A glycine, with no side chain to cover it, lies in a helix of this XRE family transcriptional regulator from Selenomonadaceae, between hydrophobic residues and a pair of glutamates.

The target sequence is: MMKKDTEELEHEIEKVKEVEHYLEENRHELRDMSLAVFLQGLLEEKQLKKADVIRRTGMEPTYGYHIFDGHKKHPARSKVLLLALAMGLTAKEAQHLLYYAGCEALYARNSFDSIIWYALEHHLNVIDANLLLERLGEKPLA

The starting minibinder, 74 residues long, is: NREEQQRLLERDEEDLEFIRRILERFQERYEDAKQSGDPDDEEEIEYLEMQIDYYKEYEAFLEEEIEARRKELQ

Computed backbone of the complex, before any changes:
Amino acid sequence: MMKKDTEELEHEIEKVKEVEHYLEENRHELRDMSLAVFLQGLLEEKQLKKADVIRRTGMEPTYGYHIFDGHKKHPARSKVLLLALAMGLTAKEAQHLLYYAGCEALYARNSFDSIIWYALEHHLNVIDANLLLERLGEKPLA
Amino acid sequence: NREEQQRLLERDEEDLEFIRRILERFQERYEDAKQSGDPDDEEEIEYLEMQIDYYKEYEAFLEEEIEARRKELQ
């Protein structure tokens, strides 16, 4: 009786610690999934197909799919901006996307960022935004 | 600081509204697909069930984050 009671108590303590660890990891995972959740919601709201958006960006398809499925949690800033343009996002929506990706926000006094801001507000696609960047002496998104 | 925490709270509140709106869209599509009875919709139904589960879990997560931040700002 006493030895079984001791072993049962130790097992129950480990179960509680495992549950607490699981819950803590789940909250971290949900927080890390914010970009993917937001992107999927935008696809739904704007009636966009994921494959078409990824194709418009010109990025490697597997990399693009991993952004949307949550495997690539912190994509490069250029990739986030390509998605924003390909999805036809407003500047406000793009700022949310950058925030969830862990990227610097668009800053209106930065010359590159101001061109991106203009491109988003005027609904330029990726190709036309990149032509504008090049025309104004900035590197295109890649 | 307090102003930055307030901005984050407002962002989370806007995101919760967005998540709830998207969840409603998925739920409506799900009910429509179920009512049609079209066997071609089986994959669509499974996809929508997964999305509804994900968005409900994320909604609950946002509600907890918002509540915690409101308490810190009191």

The binder's first helix crosses that glycine, G41, running from target Y99 and Y100 to E44 and E45. Its second helix follows the target from V37 to R27. All structures and effects on binding here are a prediction model's presumably reasonable guesses, and none is measured. Each candidate alters the parent sequence, meaning the best binder design so far.

The first candidate changes F to K at position 18 and E to Q at position 65. F18 rests against target F38, G41, L42 and E45, while E65 forms salt bridges with target R27 and R31. The result is a large predicted loss, with no reliable placement of the binder. Burying a charge in a hydrophobic patch is a plausible cause, though the removed glutamate may also matter.

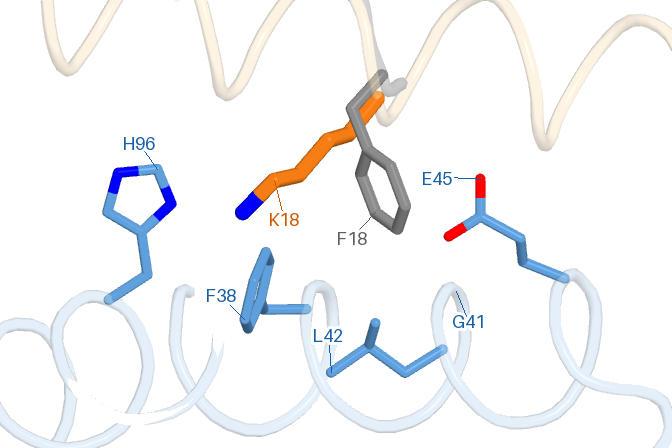
F (gray) to K (orange) at position 18 is overlaid on the parent's pose, with target F38, G41, L42 and E45 in blue. These views use one predicted model apiece and draw its polar contacts as dashes; the description keeps to bonds found in a majority of the models.

The next change is D to F at position 15, where the aspartate touches and hydrogen-bonds to target Y100. This candidate ranks far better and becomes the parent sequence. The ring reaches target S34, V37, F38 and Y100, and nearby binder E14 trades a salt bridge with target K92 for a hydrogen bond to H96. Covering this largely nonpolar surface with a ring is probably more favorable than stripping water from a carboxylate.

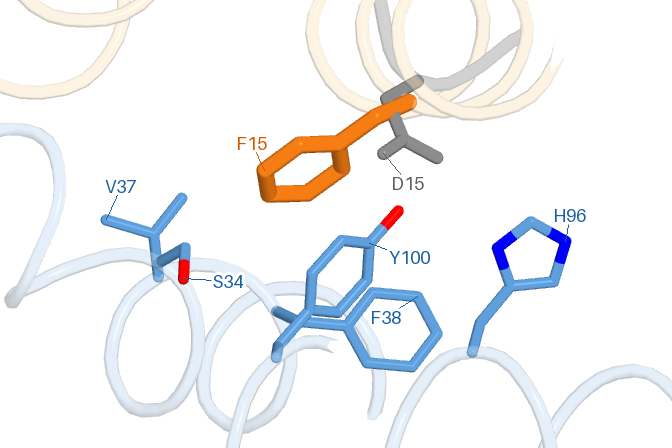
D to F at position 15 appears beside target S34, V37, F38 and Y100.

Changing E to G at position 14 removes the side chain that now bonds to target H96. The prediction is about level, and the parent stays. Glycine makes no steady contact, which suggests that this hydrogen bond contributes little.

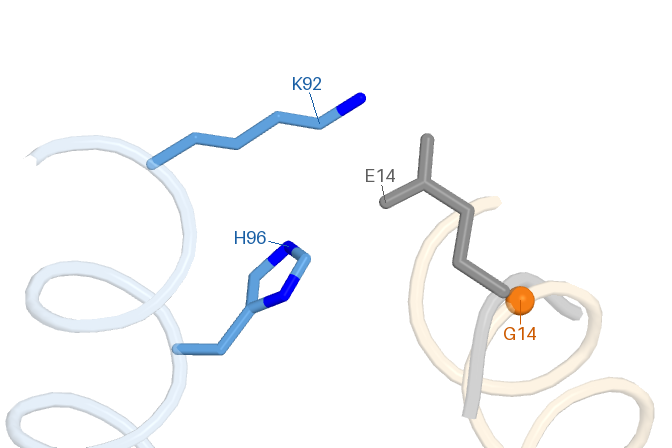
E to G at position 14 is shown with target K92 and H96.

Another candidate combines F to M at position 15 with Y to I at position 58. F15 covers the patch just described, while Y58, on the second helix, touches target L30, M33, S34 and V37 and hydrogen-bonds to the L30 backbone. Predicted affinity decreases sharply. The binder shifts, and although M15 keeps the same partners, I58 reaches only target V37. The contacts point toward the lost tyrosine, but the changes are not separated.

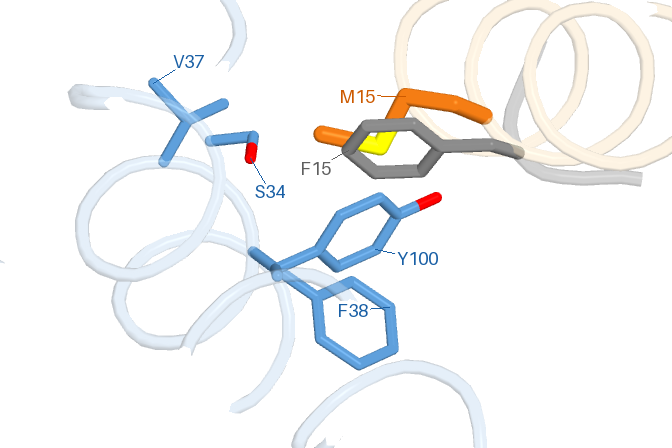
F to M at position 15 is drawn among target S34, V37, F38 and Y100.

The change of F to L at position 61 replaces a ring lying against target R27, L30 and R31. It ranks about even with the parent and is not kept. The binder resettles with L61 against target N26, E29 and L30, so this end of the interface seems able to accommodate different arrangements.

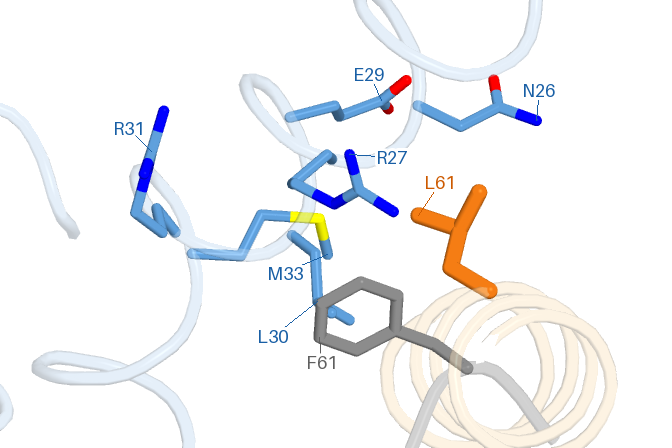
F to L at position 61 appears with target N26, R27, E29, L30 and R31.

Next come R to D at position 25 and E to R at position 64. R25 touches target E44 and E45, bonding to both the side chain and backbone of E44, and E64 pairs with target R27. The candidate comes out far behind in the prediction and has no dependable binding geometry. Both reversals would put like charges together, so either could be responsible.

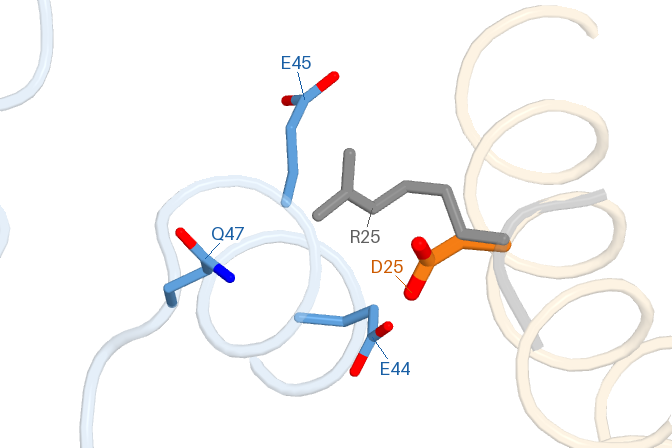
R to D at position 25 is overlaid on the parent's pose near target E44, E45 and Q47.

Changing E to Q at position 57 neutralizes a residue that only grazes target L30. Predicted affinity is essentially unchanged, and the parent stands. Glutamine is just as marginal a contact, so the charge probably does little here.

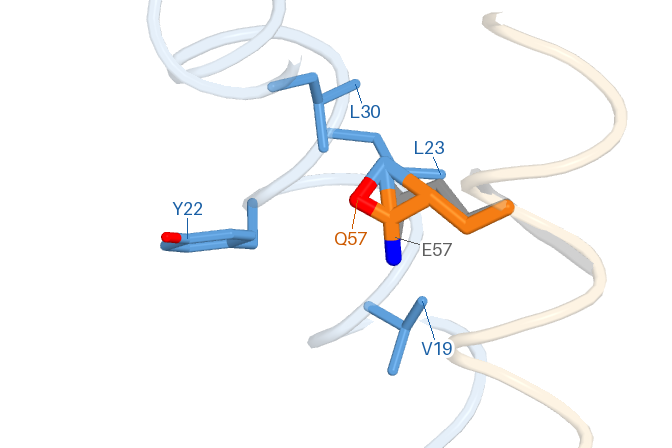
E to Q at position 57 is shown near target Y22 and L30, with the parent overlaid on the new pose.

A related candidate changes E to N at position 57 and Y to Q at position 58, altering both that glancing contact and the ring spanning target L30 to V37. It is a much poorer predicted binder. N57 still skims target L30, while Q58 keeps the backbone hydrogen bond but otherwise meets only target V37. The bond apparently cannot stand in for the ring's broad surface, although N57 may share the blame.

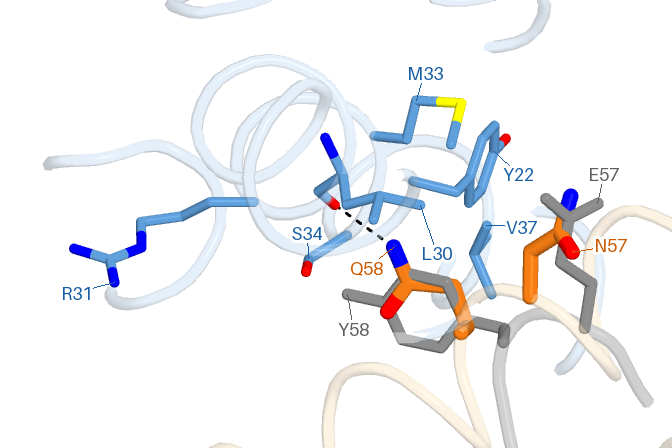
Y to Q at position 58 and E to N at position 57 face target L30, M33, S34 and V37.

The following candidate changes F to L at position 26 and Y to F at position 55. F26 leans on target E44, and Y55 touches target V37 and hydrogen-bonds to the backbone of V37 and G41. The pair brings a predicted gain, and both join F15 in the parent sequence. L26 still meets target E44, while F55 lies against target V37, Q40 and G41. Binder Y54 also gains contact with target Q40, and binder E57 bonds to target Y22. Losing the hydroxyl may let the ring settle closer over the glycine, but neither change is tested alone.

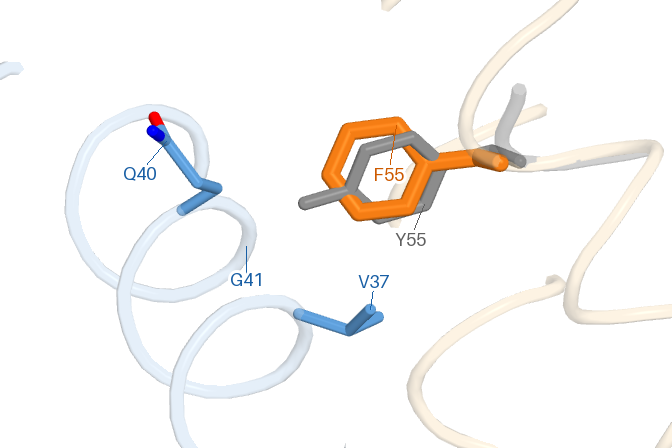
Y to F at position 55 is drawn beside target V37, Q40 and G41.

On this parent, E to L at position 14 accompanies E to D at position 65. E14 bonds to target H96, and E65 bridges target R27 and R31. The candidate ranks worse. L14 has no stable partner, the shorter D65 reaches only target R31, and binder D12 loses its own salt bridge to that arginine. Since glycine at position 14 is tolerated in the earlier parent, the shortened acid is a reasonable suspect, though leucine may carry its own cost.

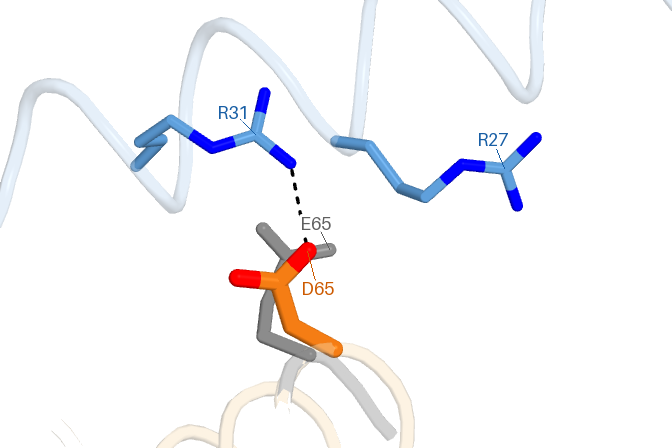
E to D at position 65 appears with target R27 and R31.

A single change, Y to V at position 58, replaces the residue that touches target L30, S34 and V37 and bonds to the L30 backbone. The predicted loss is large. Valine retains only target V37, and several contacts elsewhere disappear. This isolates position 58, where a short, branched side chain probably cannot span the surface that tyrosine covers.

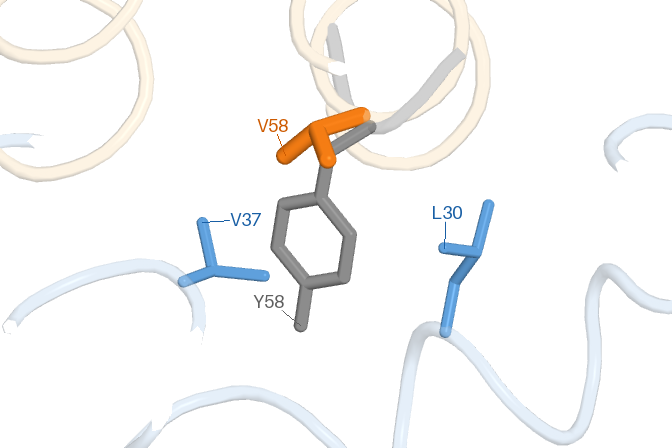
Y to V at position 58 is shown by target L30 and V37, with the parent overlaid on the new pose.

Changing F to A at position 61 and E to Q at position 65 removes the ring on target R27, L30 and R31 and the charge paired with those arginines. The prediction hardly moves, and the parent is retained. A61 touches target L30, and Q65 touches target R27 and L30. Both ring and charge seem dispensable, which casts suspicion on K18 in the first candidate. Glutamine keeps glutamate's length, so reach may count for more than charge at position 65.

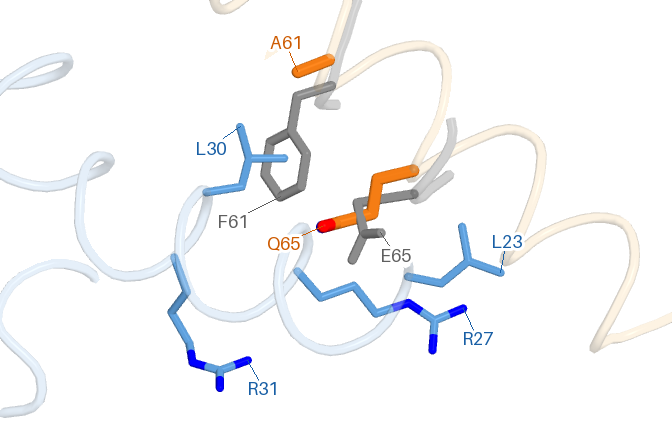
E to Q at position 65 and F to A at position 61 appear with target R27, L30 and R31.

Back on the first helix, E to V at position 14 comes with F to M at position 18. The glutamate bonds to target H96, and the ring covers target F38, G41 and L42. This candidate ranks far worse. V14 touches target H96, while M18 meets target F38, G41 and E45 but misses L42. A flexible chain may fill the space over the glycine less well than a flat ring, though valine, a poor helix former, could contribute.

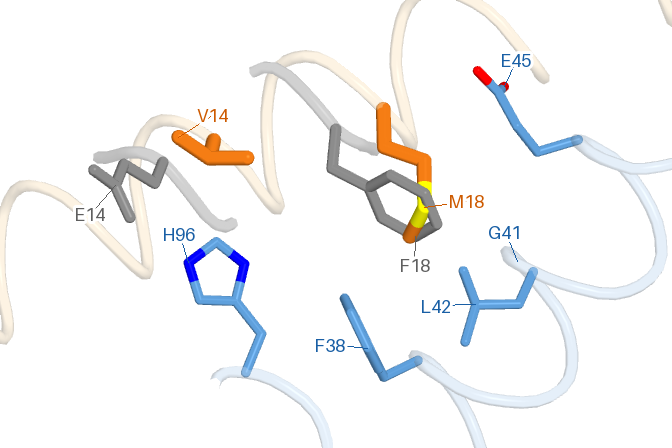
F to M at position 18 and E to V at position 14 are drawn with target F38, G41, L42 and H96.

Another pairing is R to L at position 21 and Y to G at position 58. R21 forms a salt bridge with target E45, and Y58 spans target L30, S34 and V37. Predicted affinity decreases steeply, and the binder's placement becomes uncertain. Losing the tyrosine could be enough, given the valine result, so the cost of losing R21 remains unknown.

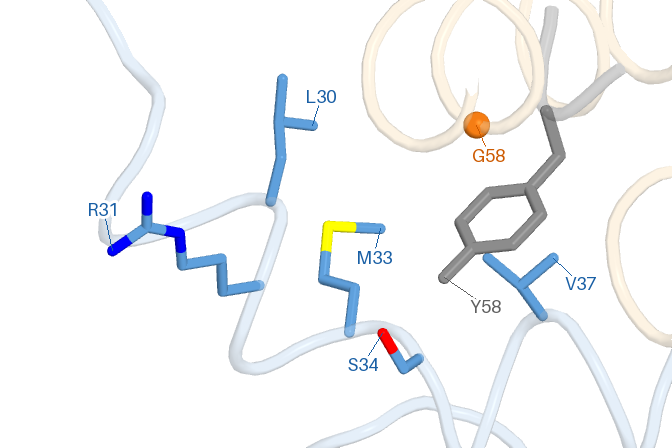
Y to G at position 58 is shown with target L30, S34 and V37.

F to A at position 61 returns, now with E to R at position 64. F61 contacts target R27, L30 and R31, while E64 in this parent touches target L23 near the like-charged E20. The candidate comes out roughly level in the prediction and is not adopted. A61 keeps target L30, R64 finds no lasting partner, and binder E72 pairs with target R27. This tolerance hints that D25 drives the loss in the earlier double reversal, although the parents differ.

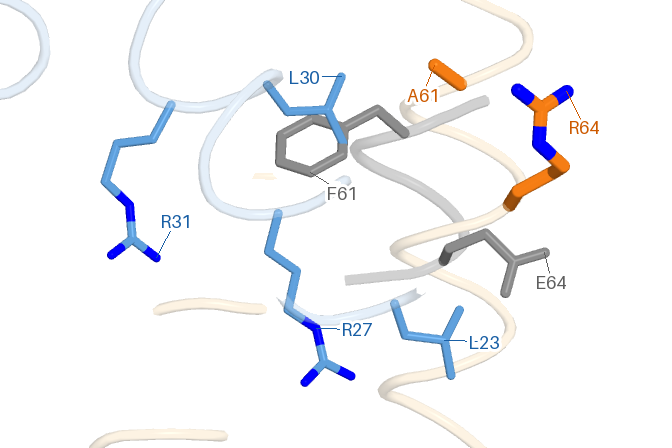
F to A at position 61 and E to R at position 64 appear near target L23, R27, L30 and R31.

The change of F to E at position 15 replaces the ring on target S34, V37, F38 and Y100. It yields a far poorer predicted binder, for which no trustworthy complex emerges. Like the original aspartate, glutamate probably pays too much to bury its charge there.

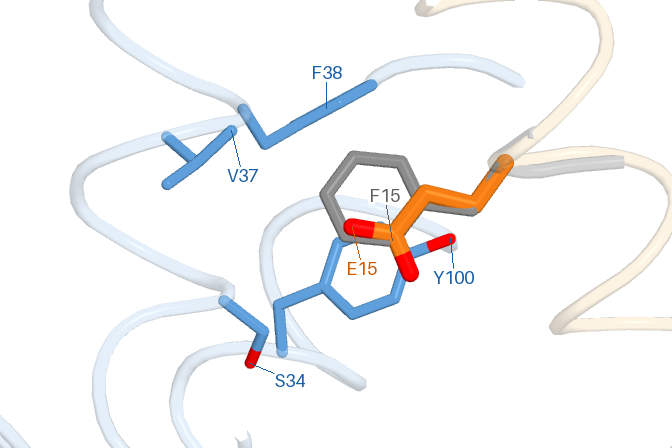
F to E at position 15 is overlaid on the parent's pose beside target S34, V37, F38 and Y100.

Changing F to I at position 18 puts an aliphatic residue in place of the ring on target F38, G41 and L42. The candidate falls far behind in the prediction and cannot be placed reliably, so no contacts explain the result. Taken with the methionine candidate, it suggests that this spot needs a ring's shape as well as hydrophobicity.

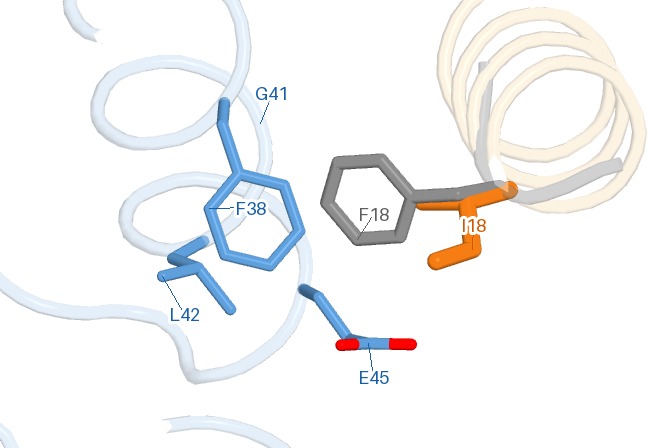
F to I at position 18 is overlaid on the parent's pose beside target F38, G41, L42 and E45.

The best design overall carries D to F at position 15, F to L at position 26 and Y to F at position 55. It ranks far better than the start, and its interface is predicted with confidence.

Its sequence is: NREEQQRLLERDEEFLEFIRRILERLQERYEDAKQSGDPDDEEEIEYLEMQIDYFKEYEAFLEEEIEARRKELQ

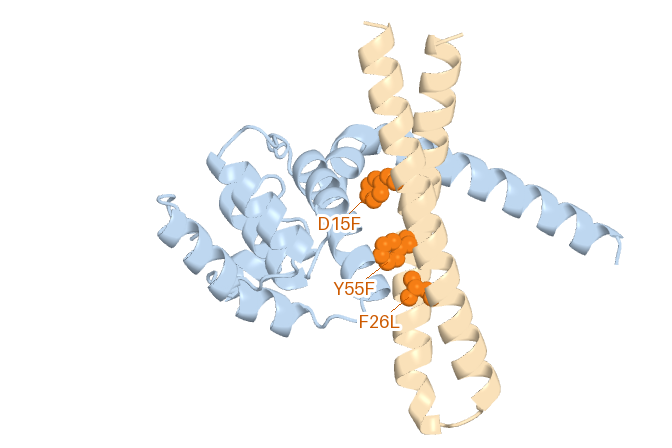
The final complex shows the target in pale blue, the binder in pale orange and the changed side chains as orange spheres.

For this target, the predictions favor an aromatic core: binder F15 against target V37, F38 and Y100, binder F18 over target F38, G41 and L42, and binder Y58 stretching from target L30 to V37. Phenylalanine at position 55 and leucine at 26 are favored as a pair. At the edges, the predictions support keeping binder arginines opposite target E44 and E45 and a long polar residue at 65, though that evidence comes from combined changes. Binder positions 14, 57, 61 and 64 each tolerate some substitution. The changes to avoid are an acid at 15, charged or aliphatic replacements at 18, smaller residues at 58 and, probably, a negative charge facing the target's glutamate pair.